# Recognizing a mixed polar and apolar face of an FHA domain

The site on this FHA domain-containing protein from Lentisphaera posed a problem of mixed chemistry. Its strands presented apolar Val90 and Phe99 among charged Asp13, Lys15 and Glu92, while nearby loops added acids and amides. A binder had to cover the apolar surface while offering partners to polar groups that would lose their water.

Target sequence: MKGIKKHRVAFLDIKRLDEQVQTYKLKEGDTIIGRTKDNSIQLAFPNISRHHSKISFSNETYSIEDLESTNGTYVNGISIAKCVLHPNDVIEIGDTHLFYYEREELIS

Starting antibody Fv: VH: QVQLVESGGGVVQPGRSLRLSCAASGFTFSNFAMHWVRQTPDRGLEWVAIILDYRSKQFYADSVKGRFTISRDNYKNTLYLQMNSLRAEDTAVYFCARVLGGEGTPHFMAYWGQGTLVTVSS VL: DIQMTQSPSTLSASVGDRVTITCRASQSIRSRLAWYQQKPGKAPKLLIYKASTLQTGVPSRFSGSGSGTEFTLTISGLQPDDFVTYYCLQGGLRSTFGQGTKVEIK

Backbone model:
């Protein structure tokens, strides 16, 4: 008999003041965040660099890296170069908050 | 007009607990992050904790982490600070504060209550 | 956490003087800086946010400048009510106050 398998799927809830939350499901490839349309997540605001931050997946964990942005990438209020993301971490890019969380999904 | 009123301060022995409340009015409470800040004559202002408006995410100063819990009741428009394992150095006036809000204002405290005095003494 | 160092701790001046208070961050905070005034027995009052933006209702004799790690509050033409204490704040999710500067009458 096949056992029931689960895997963790990660999400970002993207929040700006006076805007509705948008949810983005993270993929196992790189997720580039920045001002221009060629990013995986476009944050089209002047205080965000063209390619600002990158979320990558390795060893079953997600990490975020600052791509030498003008205004920096913050995790839980701290400016970072690169760090591992943990459930309930708060990412700041410009005036945008990105709330990192995980869910378990069933696969067969 | 934004109003914040702290209550629950008093004299308490070391190792005991105390719960502070901050009643909010004049704004939509659930839309704003809220802070606790404390002050003593010799150490000045010290940030204590923040609770965000989304997912109620919380951050604490290292001096209180593990002992204090910030929480909010958006139905009652009330902010709380649960203070456990109190120490003499926790003696201070405690203020609640609301963030300014608006673009480019990453959690600046703009509206403050009057403060409530907590004295931790034998 | 980010450390904020204010200087001077105490400043002596006369009515009408121009004074400068400095705040230094242990790492870049970009423009995430606010200045507060506090009168004895009162809650702090926000004067300046985003390093240089004057809060509504604050007199124009108050001004702020700087970015990165060095920030300045300037009071042009001190008034009697200005002889009180001032604090800087780095305004992140984990905020940090400077130690304060008391402005005293000479």
């Amino acid at each position: 008999m096949k056992g029931i398998k689960k895997h963790r799927v990660a999400f970002l809830d993207i929040k700006r003041l006076d805007e509705q939350v948008q949810t983005y499901k993270l993929k196992e490839g790189d997720t580039i965040i920045g001002r221009t349309k060629d990013n995986s997540i476009q944050l089209a605001f002047p205080n965000i660099s063209r390619h600002h931050s990158k979320i990558s997946f390795s060893n079953e964990t997600y990490s975020i890296e600052d791509l030498e942005s003008t205004n920096g990438t913050y995790v839980n209020g701290i400016s970072i170069a690169k760090c591992v993301l943990h459930p309930n971490d708060v990412i700041e890019i410009g005036d945008t908050h990105l709330f990192y969380y995980e869910r378990e999904e069933l696969i067969s | 007009q934004v109003q914040l009123v702290e209550s629950g301060g008093g004299v308490v022995q070391p190792g005991r607990s105390l719960r502070l409340s901050c009643a909010a009015s004049g704004f939509t409470f659930s839309n704003f992050a809220m802070h606790w800040v404390r002050q003593t004559p010799d150490r000045g202002l010290e940030w204590v904790a923040i609770i965000l408006d989304y997912r109620s995410k919380q951050f604490y100063a290292d001096s209180v982490k593990g002992r204090f819990t910030i929480s909010r009741d958006n139905y009652k428009n009330t902010l709380y600070l649960q203070m456990n394992s109190l120490r003499a150095e926790d003696t201070a006036v405690y203020f609640c504060a609301r963030v300014l809000g608006g673009e480019g204002t990453p959690h600046f405290m703009a509206y403050w209550g009057q403060g409530t005095l907590v004295t931790v003494s034998s | 956490d980010i450390q904020m160092t204010q200087s001077p701790s105490t400043l002596s001046a006369s009515v009408g003087d121009r004074v400068t208070i400095t705040c230094r961050a242990s790492q870049s905070i970009r423009s995430r800086l606010a200045w507060y005034q506090q009168k004895p027995g009162k809650a702090p009052k926000l004067l300046i946010y985003k390093a240089s933006t004057l809060q509504t209702g604050v007199p124009s004799r108050f001004s702020g400048s700087g970015s990165g790690t060095e920030f300045t509050l300037t009071i042009s033409g001190l008034q009697p009510d200005d002889f009180v204490t001032y604090y800087c704040l780095q305004g992140g999710l984990r905020s940090t106050f400077g130690q304060g500067t008391k402005v005293e009458i000479k």

All structures were predicted, and the effect of each edit was inferred from those predictions rather than measured. Numbering runs sequentially along each chain. Antibody residues are marked heavy or light, and all others belong to the target. Each candidate was made from, and compared with, the baseline, the best design so far.

## 1. Neighbors in CDR-H2

With heavy Tyr54 to Phe and heavy Arg55 to Leu, the modelled interface was essentially unchanged. The tyrosine's hydrogen bond and the arginine's salt bridge to Asp13 both disappeared, although both replacements still lay against Phe99. A new salt bridge from heavy Glu103 to Arg16 may have compensated. The starting design remained the baseline.

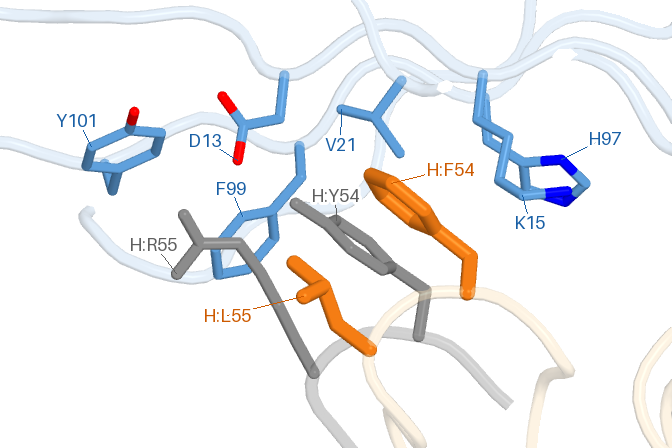
Heavy Tyr54 to Phe and Arg55 to Leu near Asp13 and Phe99, with old side chains gray, new ones orange and target residues blue. Throughout, dashed lines are the polar contacts of just the one model drawn; the text follows the consensus of the predictions, so the two can differ.

## 2. An amide in CDR-L1

Light Ile29 to Asn improved the modelled interface. The isoleucine had made no lasting target contact, and the asparagine only grazed Tyr74. So small a contact hardly explained the gain, which may have come through the loop's shape. This candidate became the baseline.

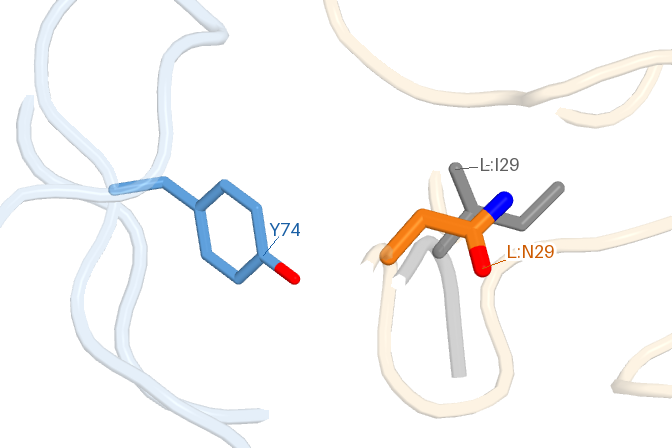
Light Ile29 to Asn beside Tyr74.

## 3. An aromatic ring in CDR-H2

Heavy Asp53 to Tyr was computed to be neutral. The aspartate had scarcely reached Lys15, whereas the tyrosine packed against Lys15 and His97 and hydrogen-bonded to the latter. The added contacts brought no net benefit, and the edit was dropped.

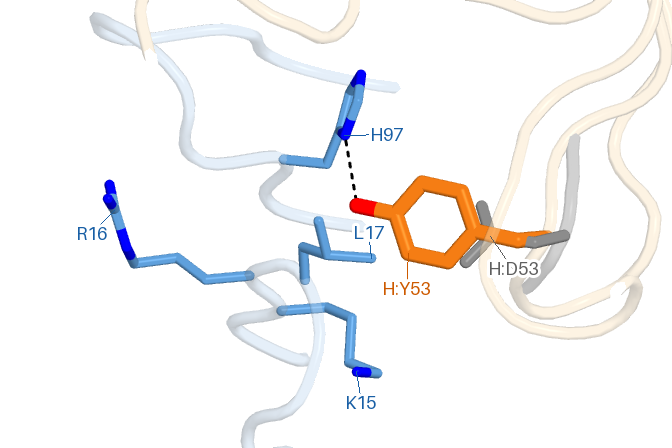
Heavy Asp53 to Tyr near Lys15 and His97.

## 4. A flexible chain in CDR-H2

Replacing heavy Phe59 with Met made little difference to the model. The ring had covered Asn76 and Val90, and methionine retained only Asn76. Aromaticity seemed dispensable here, but the baseline kept phenylalanine.

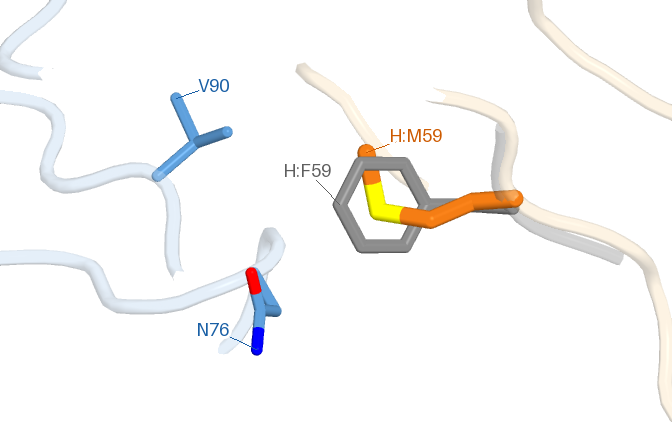
Heavy Phe59 to Met beside Asn76 and Val90.

## 5. CDR-H2 and CDR-H3

Heavy Phe59 to Asn, together with heavy Gly101 to Ile, was computed to be unfavorable. Asparagine exchanged the packing on Asn76 and Val90 for a hydrogen bond to the Asn76 backbone. Isoleucine rested on Leu17, which glycine had only brushed, and heavy Asn31 lost its hydrogen bond to Asp18. Reduced apolar cover or a stiffer CDR-H3 could have been responsible.

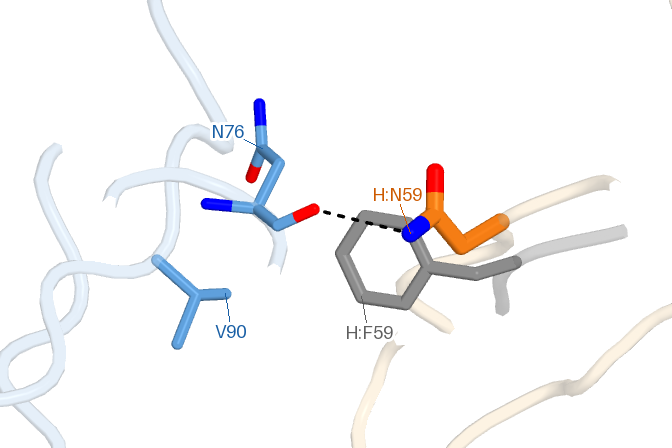
Heavy Phe59 to Asn beside Asn76 and Val90.

## 6. A hydroxyl in CDR-L1

Light Arg30 to Ser made the antibody less likely to bind, by the model. Arginine had packed against Asn71, and serine hydrogen-bonded to it instead, while heavy Leu52 slipped off Val90. The new bond evidently brought no net gain, though the cause of the decline was unclear.

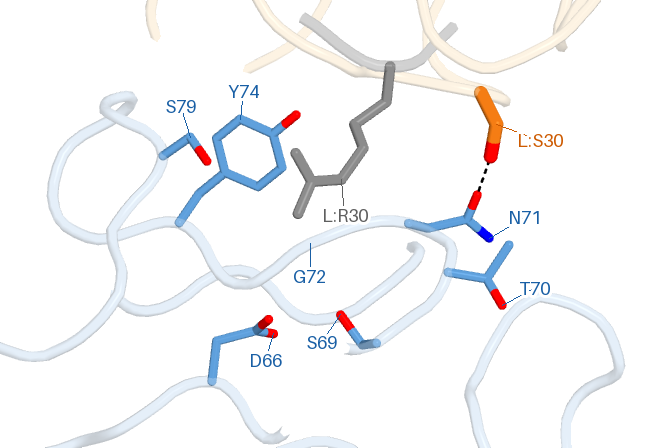
Light Arg30 to Ser near Asn71, Gly72 and Tyr74.

## 7. CDR-L1 and CDR-L3

The modelled interface deteriorated with light Arg32 to Leu and light Leu93 to Tyr. Arg32 had lain on Tyr74 and formed a salt bridge with Glu92, but its replacement made no stable contact. Light Arg30 took over both roles and left Asn71. The tyrosine preserved Leu93's contacts and added a hydrogen bond to His97. The rearrangement suggested that Glu92 attracted a cation, although neither edit could be blamed alone.

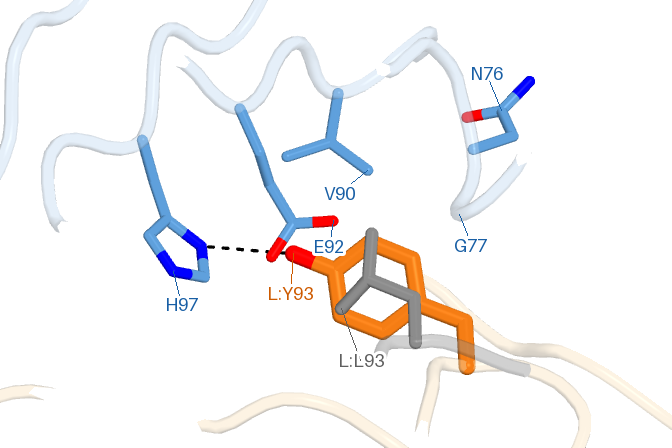
Light Leu93 to Tyr among Asn76, Val90, Glu92 and His97.

## 8. CDR-H2 and CDR-L1

Combining heavy Tyr54 to Gln with light Arg30 to Leu was computed to be strongly unfavorable. Tyrosine had hydrogen-bonded to Asp13 and packed on Asp13, Val21 and Phe99, whereas glutamine kept only Phe99. Leucine barely reached Asn71. Losing a broad ring from this partly apolar patch was a plausible cause, but was not tested separately.

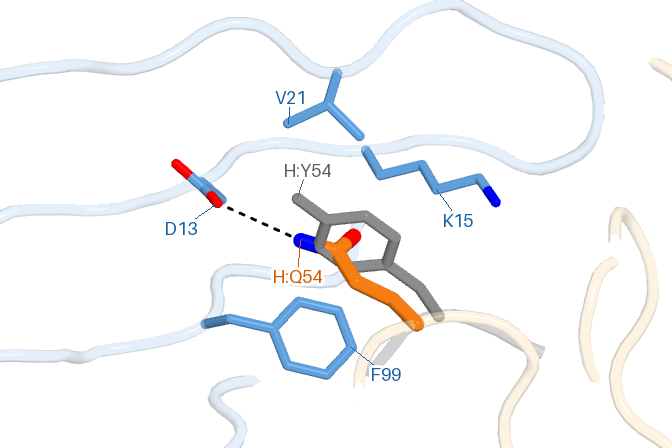
Heavy Tyr54 to Gln near Asp13, Val21 and Phe99.

## 9. A methyl group in CDR-L1

Light Arg30 to Ala left the modelled interface about level with the baseline. Contact with Asn71 nearly vanished, while light Arg94 gained contact with Gly77. Since alanine was tolerated, lost length or charge alone could not account for the serine result. Arginine stayed in place.

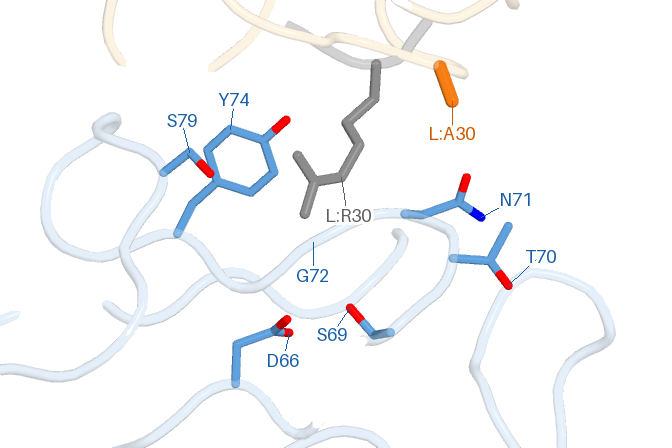
Light Arg30 to Ala near Asn71, Gly72 and Tyr74.

## 10. Two light-chain loops

Light Ser31 to Asp and light Gly92 to Pro together made binding more likely, by the model. Neither original residue had held a target contact, and the replacements only skimmed Asn71 and Glu92, respectively. Elsewhere, heavy Leu52 and His107 settled against His97 and heavy Tyr54 against Lys15, while light Leu93 left Asn76 and Val90.

Proline restricts the backbone and may have steadied CDR-L3, though credit belonged to the pair. Both edits entered the baseline, in which light Arg30 now hydrogen-bonded to Tyr74 and Ser79.

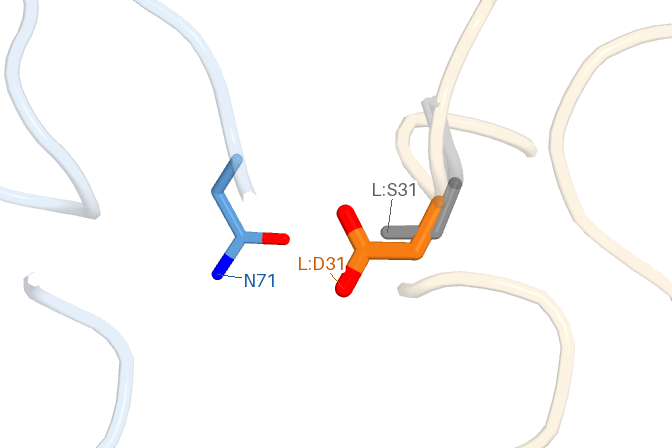
Light Ser31 to Asp beside Asn71.

## 11. CDR-H1 and CDR-L1

Heavy Phe32 to Trp with light Asp31 to His was computed to be neither better nor worse. The larger indole packed on Leu17 and Asp18, where phenylalanine had only grazed Asp18. Histidine stayed as marginal to Asn71 as aspartate had been, hinting that this position did not need an acid. Neither edit was retained.

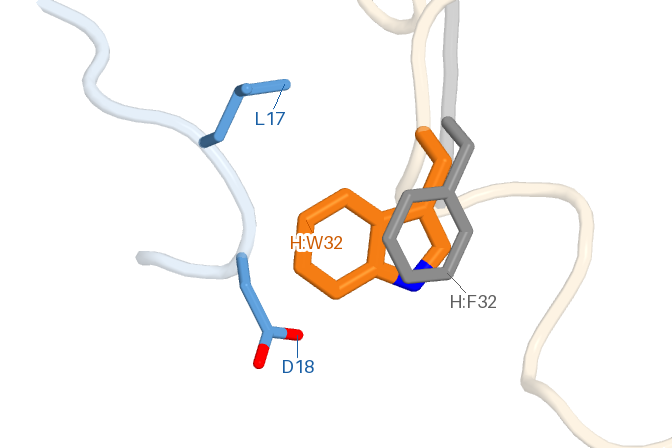
Heavy Phe32 to Trp against Leu17 and Asp18.

## 12. Related side chains in both chains

With heavy Tyr54 to Phe and light Arg30 to Lys, the modelled interface deteriorated sharply. Phenylalanine kept the ring's packing but lost the hydrogen bond to Asp13. Lysine still lay on Asn71 and Gly72 but lacked arginine's bonds to Tyr74 and Ser79, and heavy Leu52 left Phe99. Losing polar anchors on both chains at once may have been the cost.

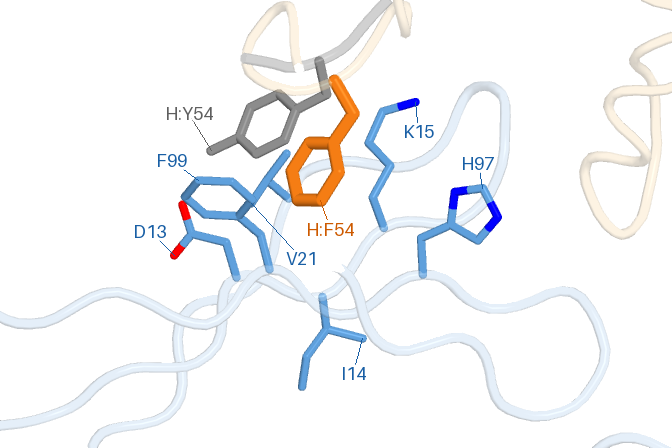
Heavy Tyr54 to Phe near Asp13, Lys15, Val21 and Phe99.

## 13. Two basic residues

Heavy Lys57 to Gln and light Arg30 to Ala lowered the modelled likelihood of binding. Glutamine kept lysine's hydrogen bond to the Asn88 backbone and its contact with Val90, and also reached Phe99. Alanine touched Asn71 but gave up Gly72, Tyr74 and Ser79. Arginine may have mattered more in this baseline than before, although the lost heavy-chain charge could also have contributed.

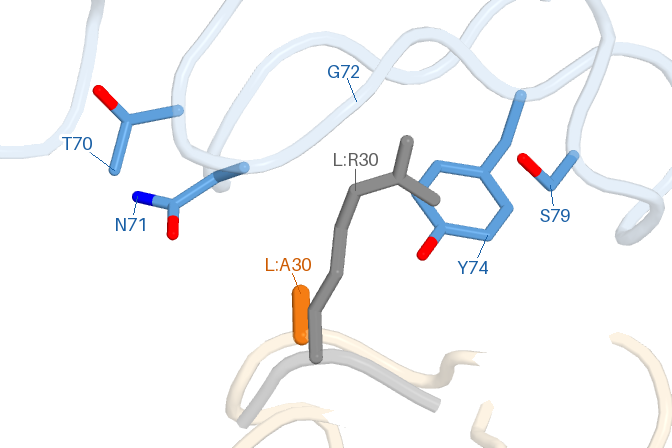
Light Arg30 to Ala near Asn71, Gly72, Tyr74 and Ser79.

## 14. Two heavy-chain hydroxyls

The pairing of heavy Tyr54 to Phe with heavy Thr105 to Leu was computed to be unfavorable. The ring lost its bond to Asp13 and traded Val21 for His97, and heavy Leu52 again left Phe99. Threonine had brushed Leu17 and Asp95, and leucine brushed only Asp95. The tyrosine hydroxyl appeared useful, though the first candidate had tolerated its removal in another setting.

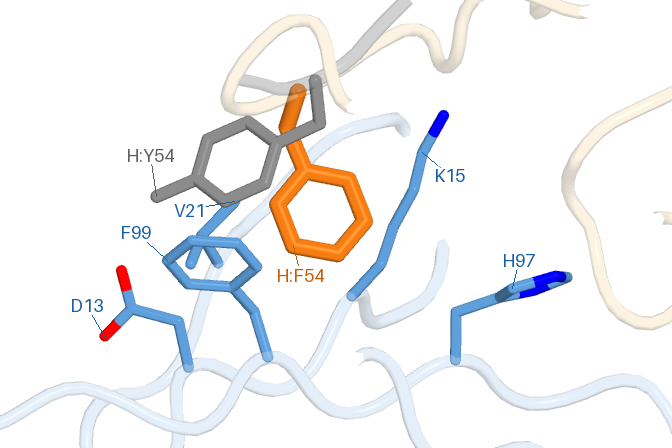
Heavy Tyr54 to Phe near Asp13, Val21, His97 and Phe99.

## 15. Bulk and charge in the heavy chain

Heavy Leu52 to Phe with heavy Glu103 to Lys worsened the modelled interface. Phenylalanine kept His97 and Phe99 but lost Val90, and light Leu93 came away from His97. Lysine removed a like-charge approach to Glu19 and packed on Asp18 and Glu19 without forming a salt bridge. Any electrostatic relief may have been outweighed by poorer central packing.

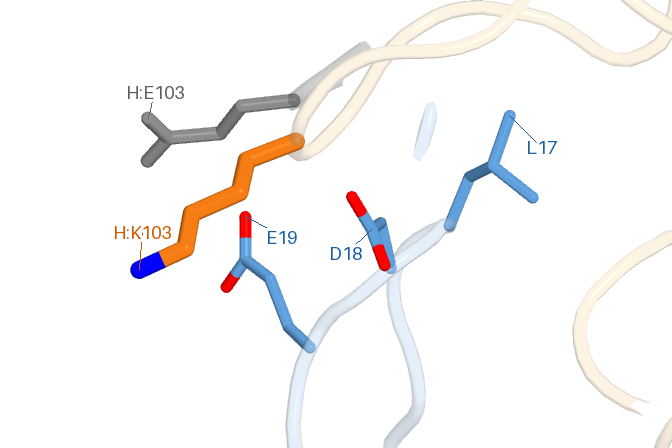
Heavy Glu103 to Lys beside Asp18 and Glu19.

## 16. A longer acid and a proline

Heavy Asp53 to Glu and light Arg30 to Pro produced no clear change in the modelled interface. Glutamate preserved the salt bridge to Lys15 that aspartate made in this baseline. Proline kept only the contact with Asn71, so arginine's hydrogen bonds were not indispensable. Loop rigidity may have compensated. The baseline stood.

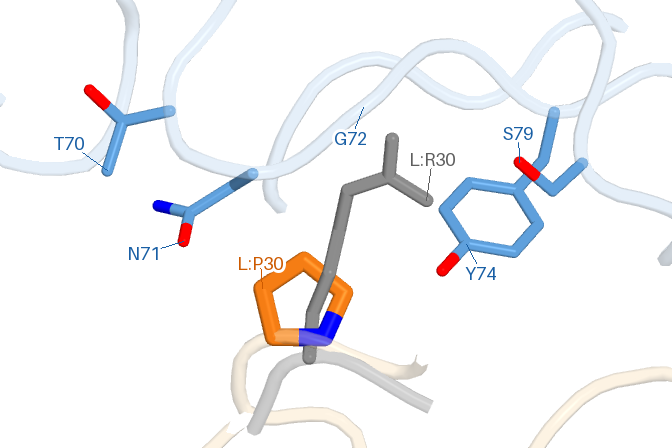
Light Arg30 to Pro near Asn71, Tyr74 and Ser79.

## The resulting design

The best design was candidate 10, carrying light Ile29 to Asn, Ser31 to Asp and Gly92 to Pro. Its interface was confidently predicted and computed to be far more favorable than the starting one.

Final sequence: VH: QVQLVESGGGVVQPGRSLRLSCAASGFTFSNFAMHWVRQTPDRGLEWVAIILDYRSKQFYADSVKGRFTISRDNYKNTLYLQMNSLRAEDTAVYFCARVLGGEGTPHFMAYWGQGTLVTVSS VL: DIQMTQSPSTLSASVGDRVTITCRASQSNRDRLAWYQQKPGKAPKLLIYKASTLQTGVPSRFSGSGSGTEFTLTISGLQPDDFVTYYCLQGPLRSTFGQGTKVEIK

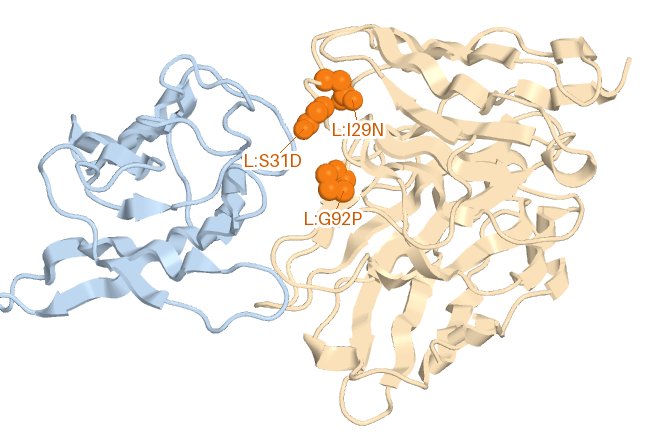
The final complex, with the target pale blue, the antibody pale orange and the changed side chains as orange spheres.

## What the target wanted

The predictions favored keeping CDR-H2 on the strand face. Heavy Leu52 supplied aliphatic cover for Val90, His97 and Phe99, and position 59 accepted phenylalanine or methionine. Heavy Tyr54 combined a ring for Val21 and Phe99 with a hydroxyl for Asp13. Heavy Arg55 paired with Asp13 and an acid at heavy 53 with Lys15, though both could be replaced in earlier baselines.

On the light chain, the favored arrangement placed Arg32 against Glu92, Lys50 against Asp95 and Leu93 on Glu92 and His97. Arg30 suited the Asn71 to Ser79 region, with alanine or proline tolerated in some settings. The gains came from light Asn29 and the Asp31 and Pro92 pair, which scarcely touched the target and probably acted through loop conformation.

The predictions argued against serine at light 30, against altering heavy Tyr54 and light Arg30 together, and against assuming that a larger side chain or an extra hydrogen bond would improve the fit.